Designing a minibinder against a Sphingomonas nucleotide-binding protein

The starting design is a 66-residue minibinder that sets two helices and two strands against its target, a nucleotide-binding protein from Sphingomonas. All structures and binding outcomes here are computed, not measured.

Target sequence: MPTFVVDANVMVSAMLGRSLPLLLDIALESVLLTPMPMIFEAKHAIAQRRGADAAARVDGLLELIAPVQPFAFVHCEAEARARLEAGGQSDWPVLATALAFDAEIWSRDVDFFGIGVAVWTTRNISRAIPVRTNRNHGATDG

Starting binder sequence: KIKVISKEELKELVKDEEFQKEKEKGSDLSEALIFLEKAVKESDKTKIIMSEKLYEQIKKLIEENK

Computed backbone of the complex, before any changes:
Amino acid sequence: MPTFVVDANVMVSAMLGRSLPLLLDIALESVLLTPMPMIFEAKHAIAQRRGADAAARVDGLLELIAPVQPFAFVHCEAEARARLEAGGQSDWPVLATALAFDAEIWSRDVDFFGIGVAVWTTRNISRAIPVRTNRNHGATDG
Amino acid sequence: KIKVISKEELKELVKDEEFQKEKEKGSDLSEALIFLEKAVKESDKTKIIMSEKLYEQIKKLIEENK
């Protein structure tokens, strides 16, 4: 099963937009992680738009996305920062977690260019799942 | 890969003399160990996750000096 590190903007989109069903589908076939700072970032963004009660509902996503504490990724901070451009430094926890766990990244941002880790957007994340999402179950050639 | 570890196992790991020595060295690993010790002390959770690579680093650190 593939492992993805989920950025804050994916969690925000799941709570405020239309991507929650996709998140549920991906969670069934992958391991989803998110560094703790991204949970706080997502809650802050949601609270600004929908208030504290909506932000608290992010905790429901933690049944699908395992939170990762700093001890599990801070040893990769220097390497993550070295790979990120100056404008992308705030993303270091996502990249550090991906490096620490040998995982790929799920983000709506495209600023991860050239970092040496595969990055998937919400539009293409289903392509990162091995060969099940493109076939009808129970329908085979043989 | 992902290692799921009981808090009780981690309490024993953080007490180890070699763990404490490494924590004071000022390396990237040292910073992770400082945060790990705080997490074990402060967390209400019974299970904690880390990468399998980090777990093996800690185990190697402890067992190489026994």

The binder's third helix lies along target P70, F71, V74 and H75. Its second strand also meets F71, and both strands reach target F101. From the fourth helix, binder L54 touches target F71 and H75, while binder K53 forms a salt bridge with target D102. Each candidate is made from the best design so far, called the current lead, and compared with it.

Is the candidate with A32→Y and M50→I worse at binding than the starting design? Prediction: yes, far worse. Binder A32 rests against target H75, and binder M50 against target F71, but the candidate cannot be placed reliably. Tyrosine may be too bulky here, though either swap could be responsible.

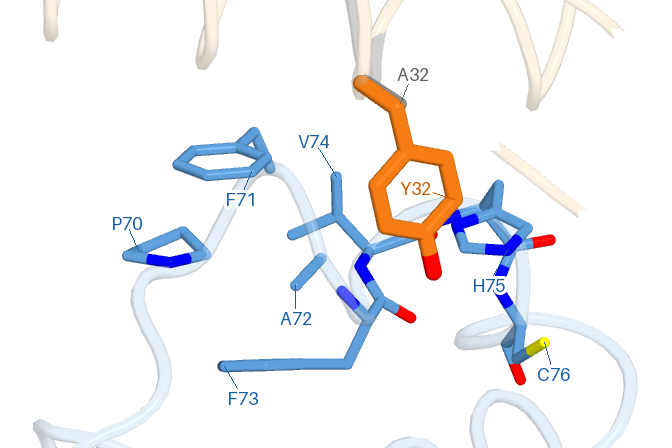
A32→Y overlaid on the earlier pose near target F71, V74 and H75, with the old side chain gray, the new one orange and target residues blue. Only one of the repeated predictions is pictured each time, with dashes for its possible hydrogen bonds; a bond that most other predictions lack is treated as absent in the text.

How do I2→Y and K53→H change binding? Prediction: they erode it severely. Binder I2 touches target L33 and F101, while binder K53 pairs with target D102 and hydrogen-bonds to the L99 backbone. No dependable pose emerges after the swaps. Tyrosine may crowd its site, or the shorter, mostly neutral histidine may fail to replace lysine.

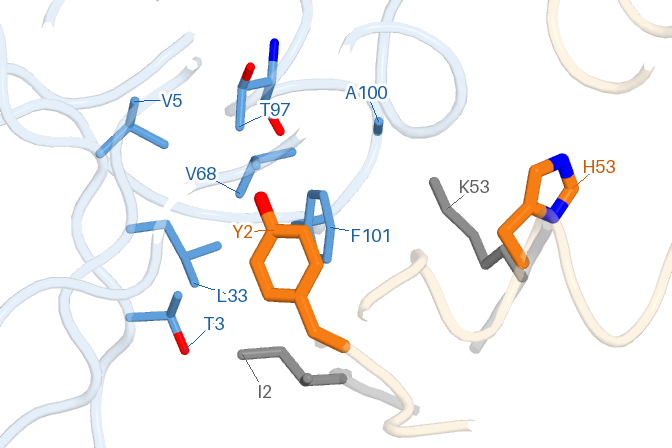
I2→Y and K53→H overlaid on the earlier pose, with target L33, A100 and F101.

What is the effect of A32→S with F35→E on binding? Prediction: positive. Binder S32 stays against target H75 and adds hydrogen bonds to its side chain and to the backbone of target F71 and H75. Binder E35 keeps phenylalanine's contacts with target P70 and F71 but loses V74. The hydrogen bonds offer a possible explanation, although the gain belongs to the pair. Both swaps carry forward.

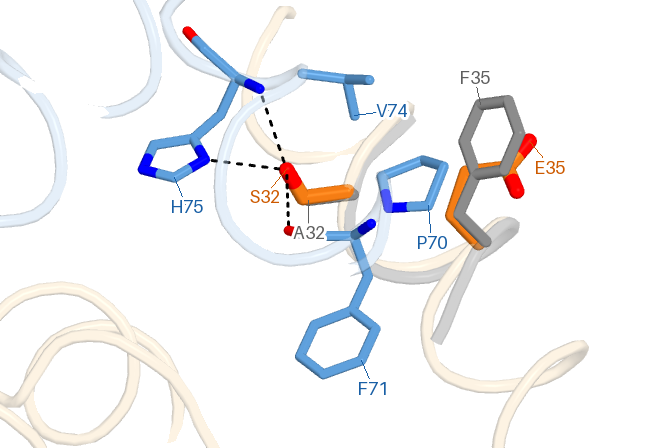
A32→S and F35→E beside target P70, F71, V74 and H75.

Is binding worse or better with I49→L? Prediction: better. On the binder's second strand, I49 only grazes the target around A66 to V68, F71 and A72, whereas leucine settles against target F101. Moving the side chain's branch point probably lets it reach that aromatic ring. L49 joins the current lead.

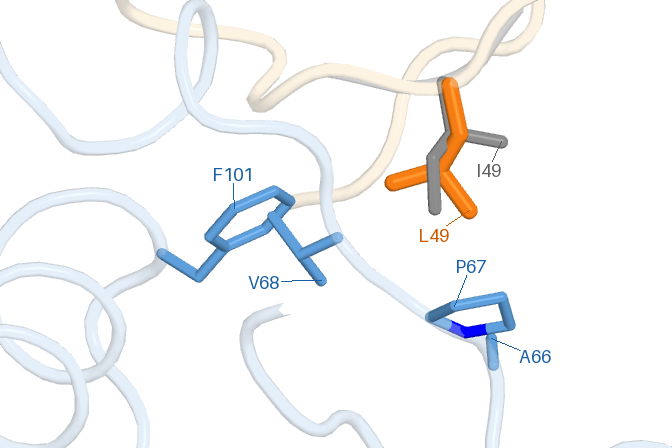
I49→L with target A66, P67, V68 and F101.

Is the E31→K candidate worse at binding than the current lead? Prediction: no, it is better. Binder E31 touches target V74 but puts a negative charge near target E77. Lysine keeps the V74 contact without forming a salt bridge, so relief of repulsion is the likely benefit. K31 is kept.

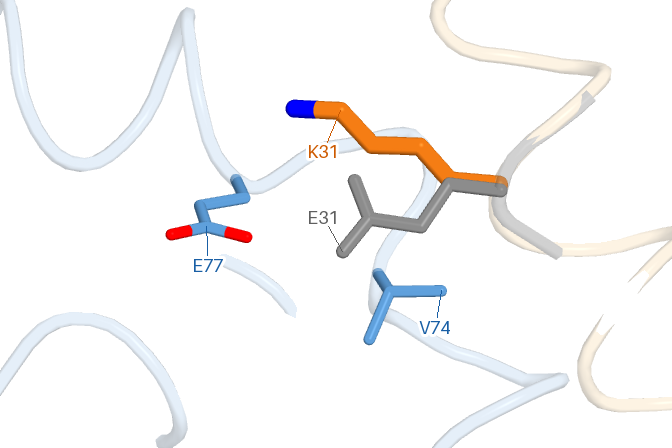
E31→K near target V74 and E77.

How does K31→R change binding? Prediction: it leaves binding about as is. Arginine retains lysine's contact with target V74 and adds a salt bridge to target E77. Pairing charges costs them some contact with water, which may offset the attraction. The current lead keeps K31.

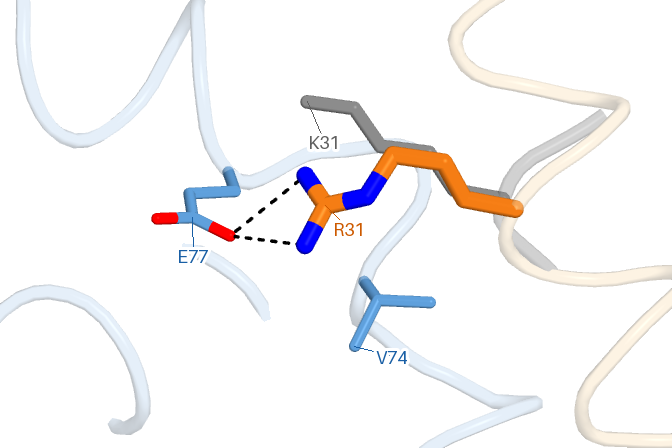
K31→R near target V74 and E77.

What is the effect of A39→N on binding? Prediction: neutral. Like alanine, asparagine touches target F71, and it also hydrogen-bonds to target Q69. Elsewhere, binder K31 gains a salt bridge with target E77. These extra polar contacts bring no clear advantage, and A39 stays.

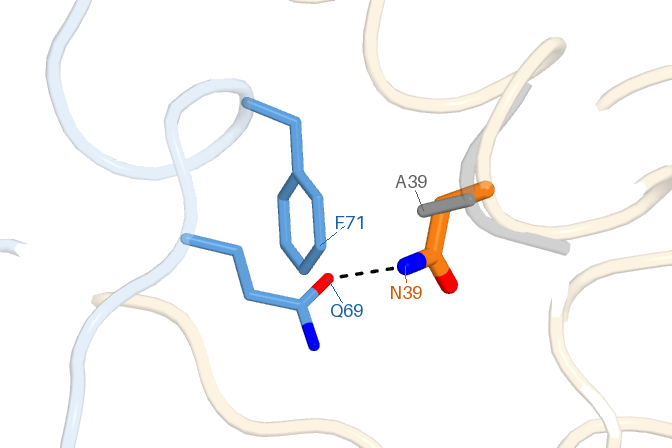
A39→N beside target Q69 and F71.

Is binding worse or better with K1→S? Prediction: neither; essentially unchanged. At the binder's tip, lysine and serine alike only brush target F101, so there seems little to gain or lose. The swap is not kept.

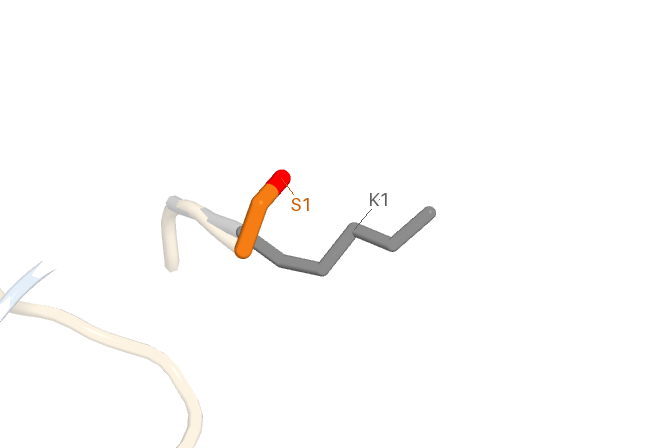
K1→S, with no target residue near enough to be drawn.

Is the L54→I candidate worse at binding than the current lead? Prediction: yes, it is worse. Both side chains lie against target H75, so the contacts do not explain the drop. Isoleucine branches closer to the backbone and may suit the binder's fourth helix less well. L54 stays.

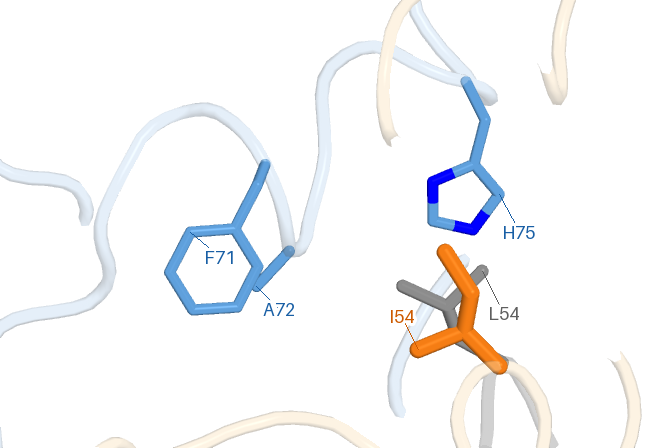
L54→I with target F71, A72 and H75.

How do S32→Y and A39→D change binding? Prediction: they erode it sharply. In the current lead, binder S32 hydrogen-bonds to target F71 and H75, and binder A39 touches F71; the candidate has no trustworthy placement. Tyrosine may again overfill position 32, or aspartate may bury a charge against the F71 ring. Their effects cannot be separated, and both are dropped.

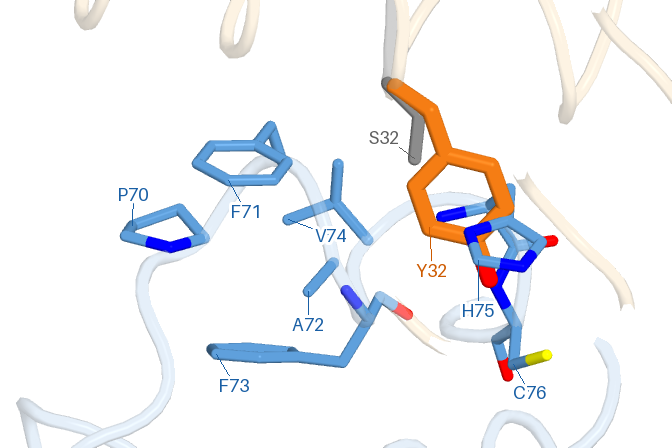
S32→Y overlaid on the earlier pose near target F71, V74 and H75.

What is the effect of L54→K on binding? Prediction: strongly negative. Lysine still touches target H75, but binder S32 loses both its hydrogen bonds to that residue, and binder K31 parts from target V74. A charge in place of leucine appears to unsettle the neighbouring helix, so L54 is retained.

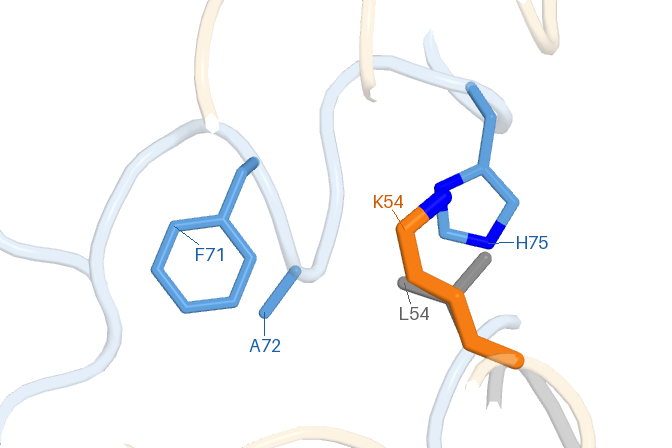
L54→K with target F71, A72 and H75.

Is binding worse or better with L29→E? Prediction: worse. Either side chain makes only glancing contact with target H75, yet the swap costs binder S32 its snug fit against target F71. The effect may be indirect, with leucine helping to position the binder's third helix. L29 stays.

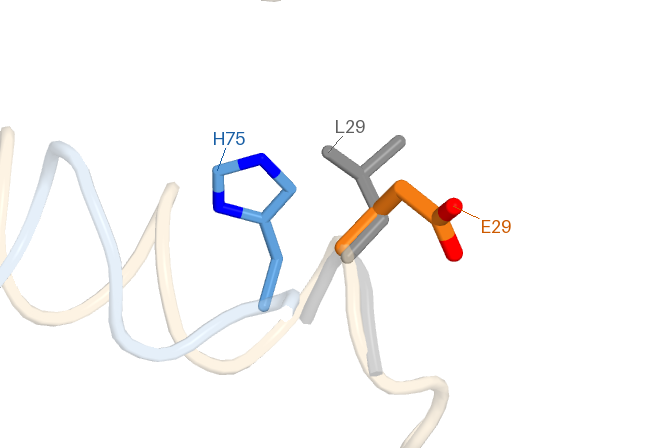
L29→E near target H75.

Is the I48→F candidate worse at binding than the current lead? Prediction: no, it is better. Both residues reach from the binder's second strand to target F71. The partner is the same, but a broad aromatic ring plausibly fits against it more fully than isoleucine does. F48 carries forward.

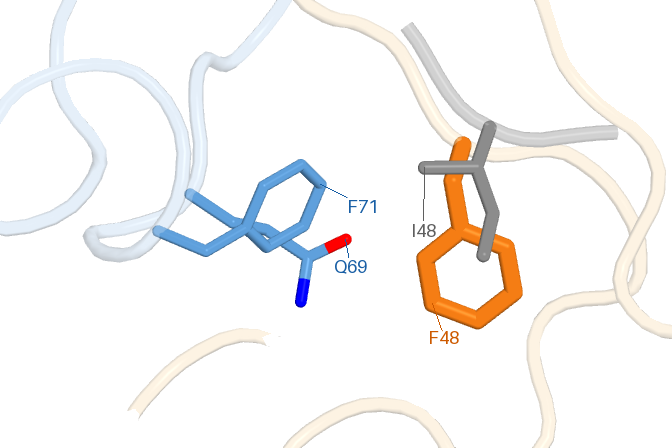
I48→F beside target Q69 and F71.

How does K31→M change binding? Prediction: it leaves binding much as it is. Methionine preserves the contact with target V74 and also lies against target E77. That an uncharged residue does as well supports the idea that the earlier gain comes from removing glutamate. K31 stays.

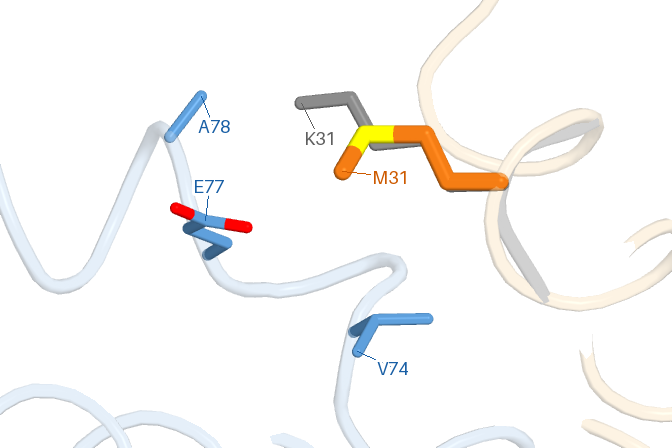
K31→M with target V74, E77 and A78.

What is the effect of S32→A with E35→F on binding? Prediction: neutral. Binder A32 still touches target H75 but lacks serine's hydrogen bonds. Binder F35 adds target V74 to its P70 and F71 contacts, while binder K31 loses V74. This reverses a previously helpful pair at no clear cost, suggesting that its value depends on the swaps made since. The current lead keeps S32 and E35.

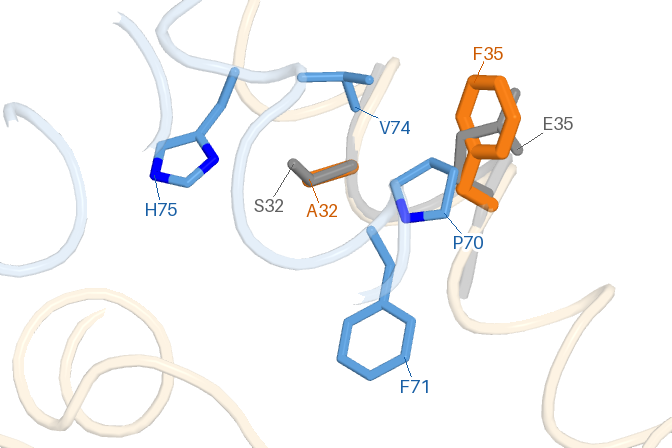
S32→A and E35→F beside target P70, F71, V74 and H75.

Is binding worse or better with D28→S? Prediction: neither; about the same. Aspartate and serine both rest against target H75, so this contact does not seem to need a negative charge. D28 stays.

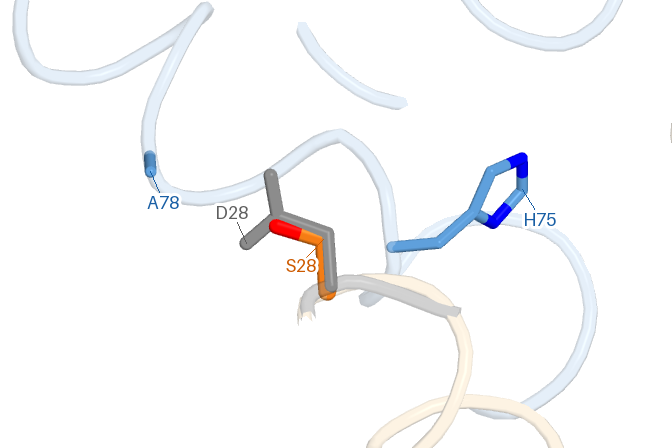
D28→S near target H75 and A78.

The best design overall is the one that emerges from I48→F, which also carries E31→K, A32→S, F35→E and I49→L. It is predicted to bind far better than the starting design, and its interface is modelled with confidence.

Final binder sequence: KIKVISKEELKELVKDEEFQKEKEKGSDLSKSLIELEKAVKESDKTKFLMSEKLYEQIKKLIEENK

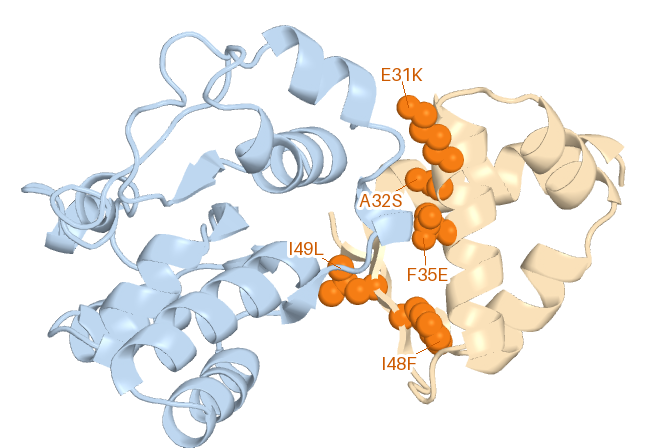
The whole final complex, with the target pale blue, the binder pale orange and side chains that differ from the start as orange spheres.

What does this target want from a binder? The predictions favor nonpolar cover for two of its aromatic residues. Target F71 is surrounded by binder L36, A39, F48 and M50, along with S32 and E35, and phenylalanine does better than isoleucine at 48. Target F101 meets binder I2, L49 and S51, with leucine preferred to isoleucine at 49. Nearby, binder S51 and K53 hydrogen-bond to the target backbone, and K53 pairs with target D102, though neither binder residue is tested alone.

Around target V74 and H75, the predictions favor leucine at binder positions 29 and 54, and lysine, arginine or methionine at 31. A small residue appears to suit 32: serine paired with E35 and alanine paired with F35 do about equally well in the final setting. Extra polar links to target Q69 or E77 bring no clear predicted gain.

The predictions argue against glutamate at binder position 29 or 31, and against isoleucine or especially lysine at 54. Tyrosine at 32 is suspect because both candidates carrying it fare very badly, although each has a second swap. Likewise, I2→Y, A39→D, M50→I and K53→H appear only in unfavorable pairs, so their individual effects remain unknown.